Shaping a minibinder for peptide deformylase

The target is bacterial peptide deformylase, the enzyme that removes the formyl group from newly made proteins. The site is a patch of strands and adjoining loops, where exposed hydrophobic side chains lie among polar and charged ones.

Target sequence: MAILPIVTGVQDKILRTESKPVKNIDKKIKKLIKDMTDTVIDVDGLGIAAPQVGVNLRIYIARLNHGTRHEMWVPMINPEFLQLGGKREKNEEGCLSIPNKFGDVERRTEVLMRYQDEKGKTHVLQLDSLNARIMQHEMDHLNGTLIADHWKKEPRDG

Starting binder, 84 residues: GYRFLKVESDDFGLYLFYVTSEKYLLYVVAHVEDGEVKQIDIFGLDKETERWKVLTFKVSGVTVSTVEELAEVVVEYLKKFEAQ

Folding the sequences together gives this model.
Amino acid sequence: MAILPIVTGVQDKILRTESKPVKNIDKKIKKLIKDMTDTVIDVDGLGIAAPQVGVNLRIYIARLNHGTRHEMWVPMINPEFLQLGGKREKNEEGCLSIPNKFGDVERRTEVLMRYQDEKGKTHVLQLDSLNARIMQHEMDHLNGTLIADHWKKEPRDG
Amino acid sequence: GYRFLKVESDDFGLYLFYVTSEKYLLYVVAHVEDGEVKQIDIFGLDKETERWKVLTFKVSGVTVSTVEELAEVVVEYLKKFEAQ
Repeated sequence: MAILPIVTGVQDKILRTESKPVKNIDKKIKKLIKDMTDTVIDVDGLGIAAPQVGVNLRIYIARLNHGTRHEMWVPMINPEFLQLGGKREKNEEGCLSIPNKFGDVERRTEVLMRYQDEKGKTHVLQLDSLNARIMQHEMDHLNGTLIADHWKKEPRDG
Repeated sequence: GYRFLKVESDDFGLYLFYVTSEKYLLYVVAHVEDGEVKQIDIFGLDKETERWKVLTFKVSGVTVSTVEELAEVVVEYLKKFEAQ
């Protein structure tokens, strides 16, 4: 079990760097995924992206179906949106990399996406509501975007 | 008609077809095991209304040897998708 240090700061170079695709899902990648998963579980997070633990690779862990009996932590390698859809909706978001600040972020309510699992197998999912919000939040990290970029009002302290 | 734009696959028998028609942007996932088609998922975005229509078809008794044969099966299921 390894709990990784969280990178913080809206101007941090690693958080602002676009992440690279994973070419080979080898033992190092699988270890990173395990450590990221242990880390996000430890902090009771909804997701964590590799840049947040200091690694600019296109990997994130997402907590799908939170609050239901089908809740699961899903590693997503080389995730890609095929199509965004639905309404635009504002809801409050926080981020492990911007501690104790929360603010409204407008997101699309539906996502069609694909990703690879740890075996390299492709999955295609149509997701909505909180699941779709998590996907867009974590994808932003892979593109060097933070929720602070979306805030139009002063965030609240948590 | 259907216009096939692109097909991508992985080493595990998943084939993702990008298809368009007059009415839809279509993403078709075919699951193939040992040449046998097991399932076809169709994600259709209606171009006019911007609403999704999503259907999953369990498939049995269908074998394919080539991507071209698989594309023919996909067309059959696209017709079923639109008929519903």

Nothing here comes from the bench: structures and effects on binding are all computed. Each variant is ranked against the parent sequence, meaning the best design so far. Binder residues discussed are all numbered below 60, and target residues above 80.

Q: Binder D10 hydrogen-bonds to target T122, including its backbone, while F43 rests on target L112, V124 and Q126. What do D10E and F43L do together?

A: The variant ranks far worse, and the model cannot place it reliably. Glutamate may overshoot T122, and leucine may cover too little of the hydrophobic patch, but the two effects cannot be separated.

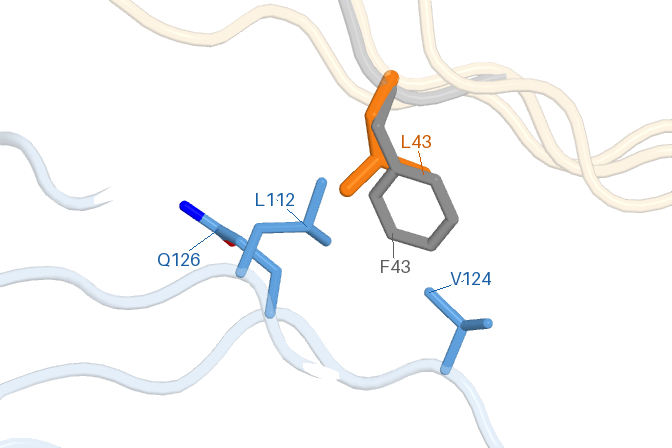
F43L overlaid on the parent pose near target L112, V124 and Q126, with the old side chain gray, the new one orange and target residues blue. The close-ups each come from a single predicted structure, whose polar contacts are dashed; the description keeps to bonds found in a majority of the models.

Q: Binder E8 forms a salt bridge with target R114, and F12 lies against the target's K119, G120 and K121. How does E8G with F12I and F43L fare?

A: Far worse, again without a trustworthy pose. Glycine cannot make the salt bridge and tends to destabilize strands, while two aromatic rings disappear. Any of these could matter.

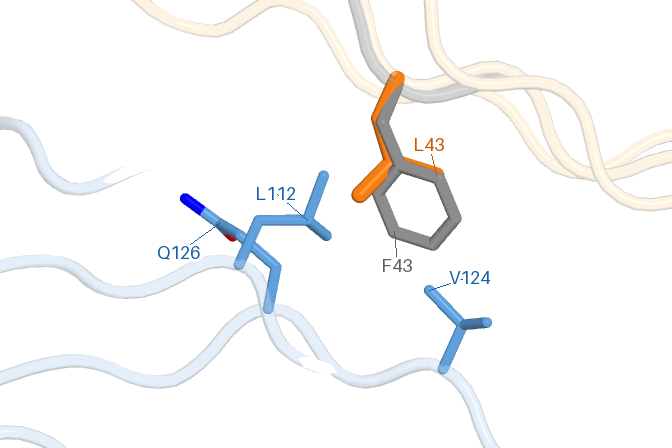
F43L overlaid on the parent pose beside target L112, V124 and Q126.

Q: Binder V29 touches target V124, as F43 does. What follows from F12Y, V29L and F43V?

A: This variant ranks worse. Y12 keeps its loop contacts and adds a hydrogen bond to the K119 backbone, and L29 still meets V124. V43, however, reaches only L112, so lost coverage is a plausible cause.

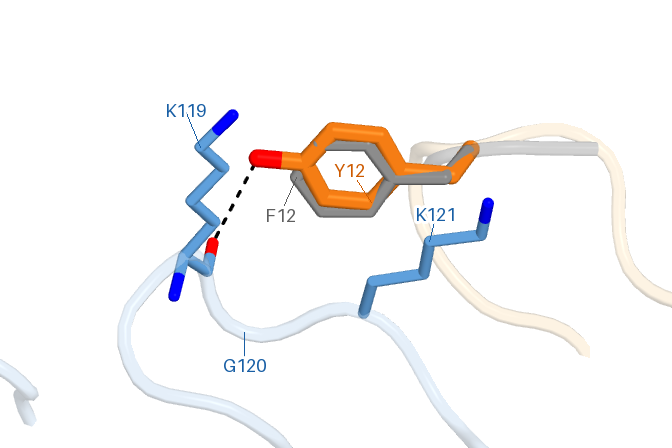
F12Y beside target K119, G120 and K121.

Q: Binder L14, in the second strand, leans on target T122. What happens with L14P alone?

A: The ranking is far worse. P14 still touches T122 and L16 picks up target R114, but D10 loses all its contacts with T122. Proline lacks a backbone NH and fits strands poorly, so it probably distorts the hairpin that positions D10.

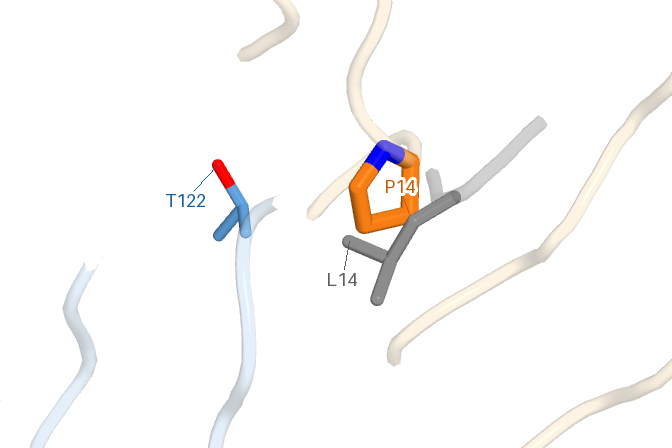
L14P beside target T122.

Q: F12R and F43M put flexible chains in place of the rings on the target's K119 loop and L112 patch. How do they compare?

A: They rank far worse. R12 hydrogen-bonds to the K119 backbone and stays against G120 and K121, but M43 misses Q126. Binder Y18 and Y27 also lose their packing against target L82, suggesting that the sheet sits less snugly. A positive charge beside two lysines may add to the cost.

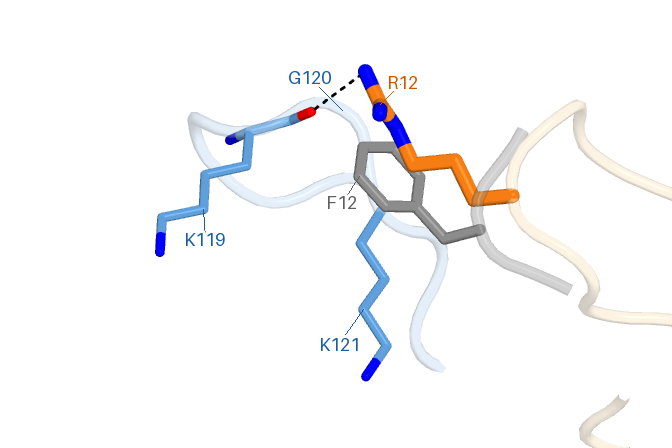
F12R beside target K119, G120 and K121.

Q: Binder L16 contacts target L82. What if L16A joins E8I and F43W, which alter the partners of R114 and the L112 patch?

A: The result ranks far worse, with no dependable placement. Isoleucine cannot pair with arginine's charge, alanine offers little surface, and tryptophan may be too bulky. Their shares of the loss are unknown.

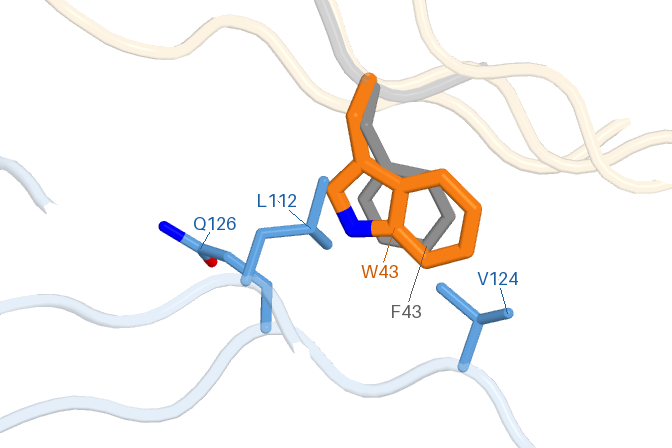
F43W overlaid on the parent pose near target L112, V124 and Q126.

Q: Binder L16 and Y18 both meet target L82, and L25 only grazes Q83. Where do L16K, Y18W and L25N rank?

A: Far worse than the parent sequence, and the model settles on no clear pose. A charge and a larger ring beside a leucine may spoil the fit, while asparagine may weaken the binder's strand.

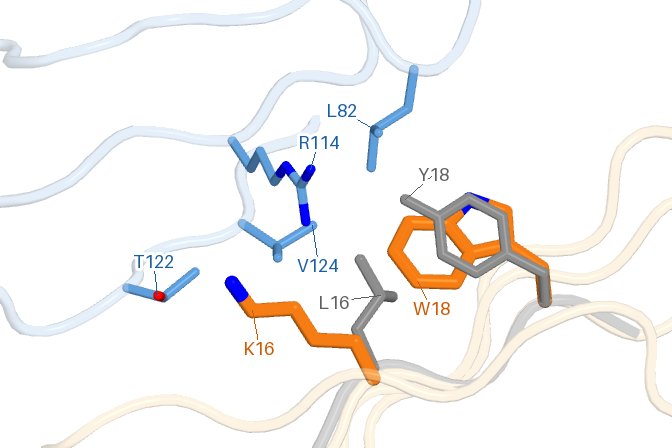
Y18W and L16K overlaid on the parent pose near target L82, R114, T122 and V124.

Q: D10E again lengthens the partner of target T122, now with F43R over L112, V124 and Q126. What is the outcome?

A: It ranks far worse, and its position on the target is uncertain. Burying arginine against leucine and valine is likely costly, although D10E may also contribute.

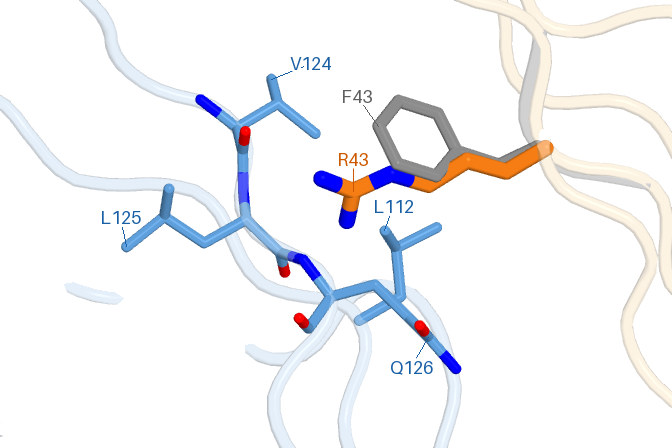
F43R overlaid on the parent pose near target L112, V124, L125 and Q126.

Q: Binder Y27 covers target L82, Q83 and L112, hydrogen-bonding to Q83 and the L82 backbone. L45 touches Q83. What comes of Y27F with L45F?

A: The pair ranks better and becomes the parent sequence. F27 keeps the packing but gives up both hydrogen bonds, and F45 still meets Q83. The contacts show no obvious gain, though a broad ring may cover Q83 more fully than leucine does.

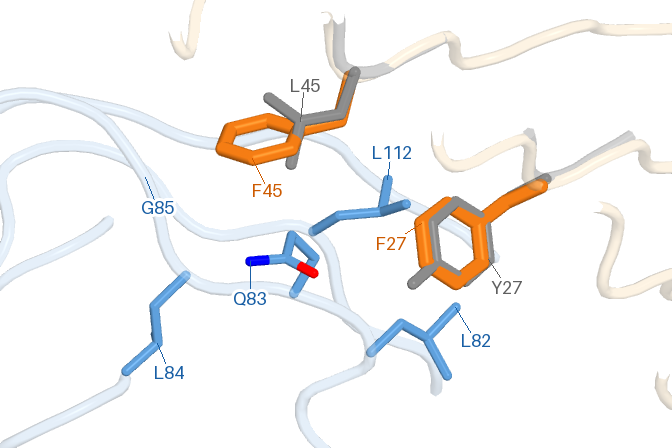
Y27F and L45F near target L82, Q83, L84, G85 and L112.

Q: Binder W52 now lies on target Q83, L112 and Q126 and hydrogen-bonds to E110. How does W52F do?

A: It ranks better and is carried forward. F52 retains those neighbors, adds packing on E110 and forms a backbone hydrogen bond with it. Binder E50 gains a backbone-to-backbone bond with target G86, and R51 a salt bridge with E110, although L16 loses its packing on L82. The smaller ring probably lets the binder's fifth strand settle closer to the target.

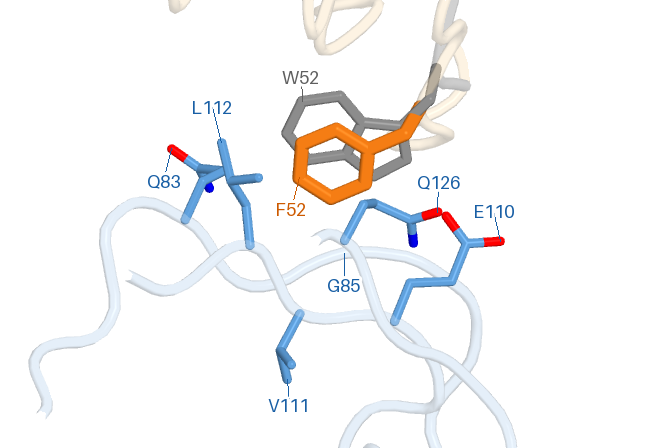
W52F near target Q83, G85, E110, V111, L112 and Q126.

Q: Binder F27 sits on target L82, Q83 and L112, while K38 and K58 make no lasting target contact. What do F27Y, K38L and K58E bring?

A: A better rank, and all three enter the parent sequence. Y27 restores the hydrogen bonds to Q83 and the L82 backbone, which may explain the gain and hints that L45F drove the earlier one. L38 and E58 remain off the interface but could act through the binder's fold or charge, so no swap earns sole credit.

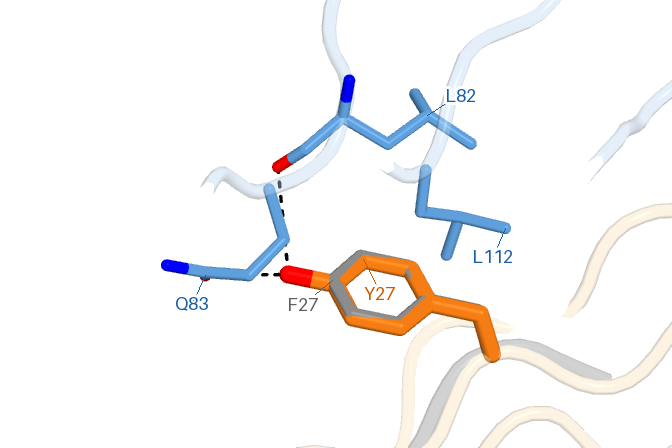
F27Y beside target L82, Q83 and L112.

Q: Binder F12 covers the target's K119 loop and Y18 contacts L82. What is the effect of F12E with Y18R?

A: The variant ranks far worse and yields no reliable complex. Glutamate might seem suited to the nearby lysines, but both swaps trade a flat packing surface for a charge, and either could be responsible.

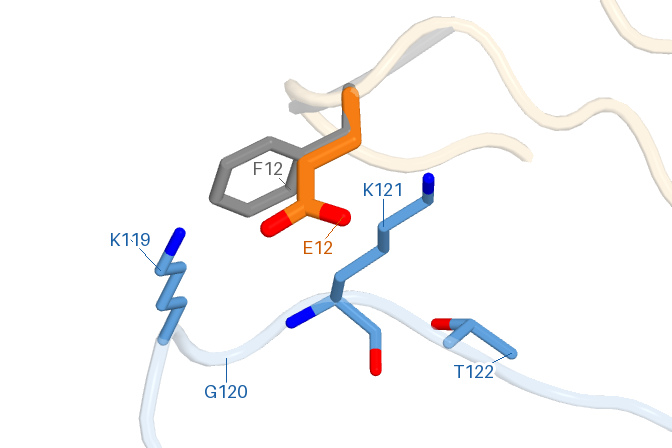
F12E overlaid on the parent pose near target K119, G120, K121 and T122.

Q: What does F12Y do by itself, where the binder's ring meets target K119, G120 and K121?

A: The rank is about the same, so F12 stays. Y12 hydrogen-bonds to the K119 backbone but now packs against only G120 and K121, perhaps an even trade. This suggests that V29L or F43V caused the earlier three-swap decline.

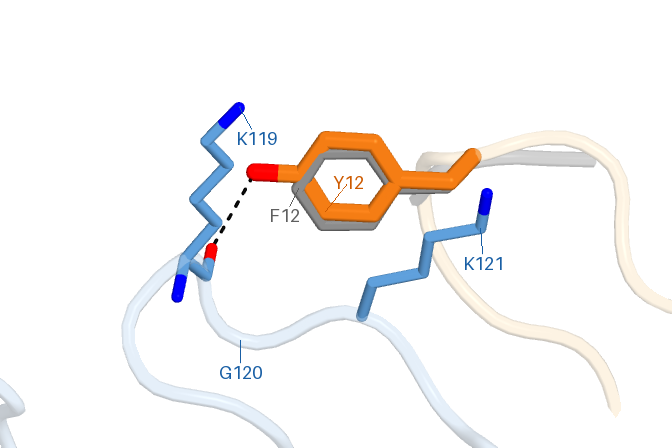
F12Y next to target K119, G120 and K121.

Q: Binder L16 now just brushes target L82 and R114, whereas F52 spans Q83, E110, V111, L112 and Q126. How do L16R and F52D fare?

A: They rank far worse, leaving the pose in doubt. Aspartate removes a well-connected ring and puts negative charge near E110, while arginine brings positive charge toward R114. Both repulsions are plausible.

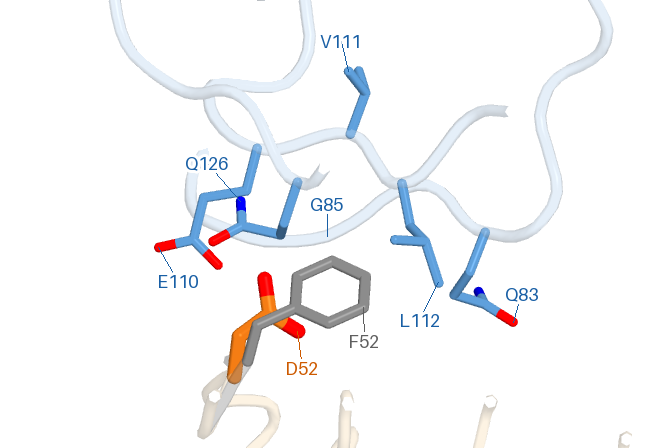
F52D overlaid on the parent pose near target Q83, G85, E110, V111, L112 and Q126.

Q: F12H offers a smaller, polar ring where F12 touches target K119, G120 and K121. Where does it rank?

A: Roughly level with the parent sequence, which is retained. H12 packs against K121 alone but hydrogen-bonds to the K119 backbone. As with tyrosine, a polar bond may offset reduced packing.

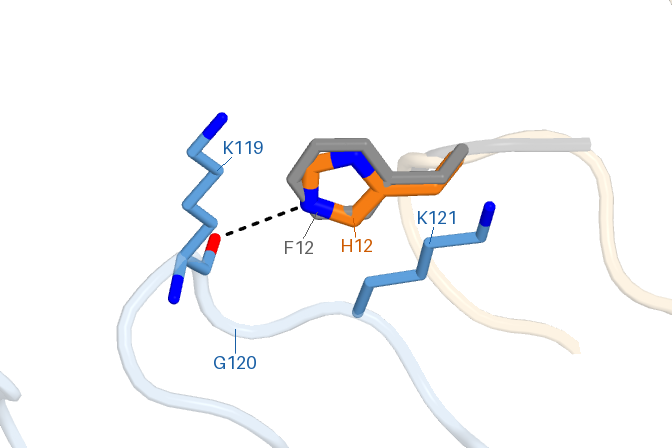
F12H beside target K119, G120 and K121.

Q: Binder E50 bonds to the target's G86 backbone and forms a salt bridge with R108, while F52 fills the patch around E110 and L112. What follows from E50D and F52L?

A: The variant ranks far worse. D50 keeps the salt bridge but loses G86, and L52 touches only Q126. Binder R51 lets go of E110 and F43 of Q126, although F45 gains L112. The fifth strand seems to lose its seating, through either swap or both.

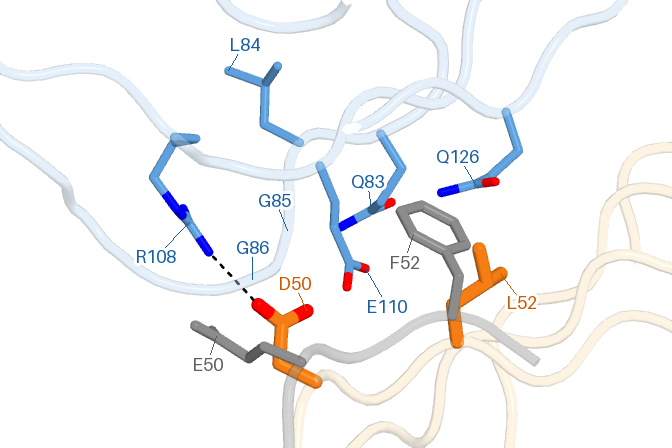
F52L and E50D near target Q83, L84, G85, G86, R108, E110 and Q126.

Q: Binder F45 and F52 both lie against target Q83, with F52 reaching across to Q126. What about F45A with F52M?

A: This combination also ranks far worse. A45 still touches Q83, and M52 keeps Q83, E110, L112 and the backbone bond, but misses V111 and Q126. Binder Y27 stops packing against Q83. Removing two rings probably leaves this surface underfilled.

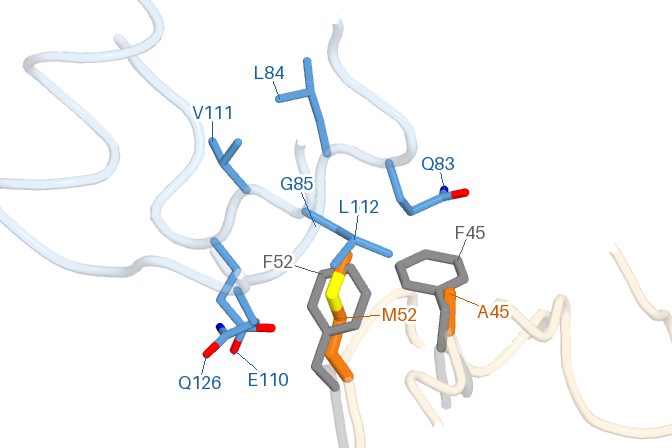
F52M and F45A near target Q83, L84, G85, E110, V111, L112 and Q126.

The best design overall carries K38L, L45F, W52F and K58E, with Y27 restored. It ranks far better than the start, and its interface is predicted with confidence.

Final binder: GYRFLKVESDDFGLYLFYVTSEKYLLYVVAHVEDGEVLQIDIFGFDKETERFKVLTFEVSGVTVSTVEELAEVVVEYLKKFEAQ

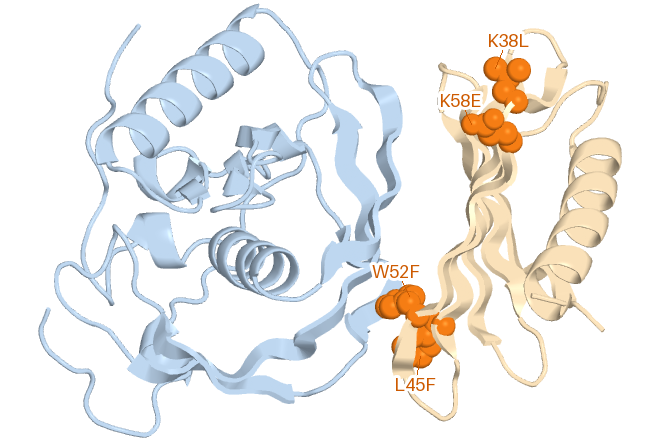
The final complex, with the target pale blue, the binder pale orange and side chains that differ from the start as orange spheres.

The predictions favor an aromatic binder face over the target's L82, Q83, L112, V124 and Q126. Phenylalanine at 52 has the clearest support, outranking tryptophan in a single swap. Phenylalanines at 43 and 45 and tyrosines at 18 and 27 complete the face, with V29 against V124, though their evidence comes from combined swaps. Every variant replacing F43 ranks worse.

Around that face, the predictions favor matched polar partners: binder E8 with target R114, D10 with T122, E50 with G86 and R108, and R51 with E110. Position 12 accepts phenylalanine, tyrosine or histidine about equally. The predicted liabilities are proline at 14 and, less certainly, charges at 16, 18, 43 or 52 and small or flexible replacements for the central rings.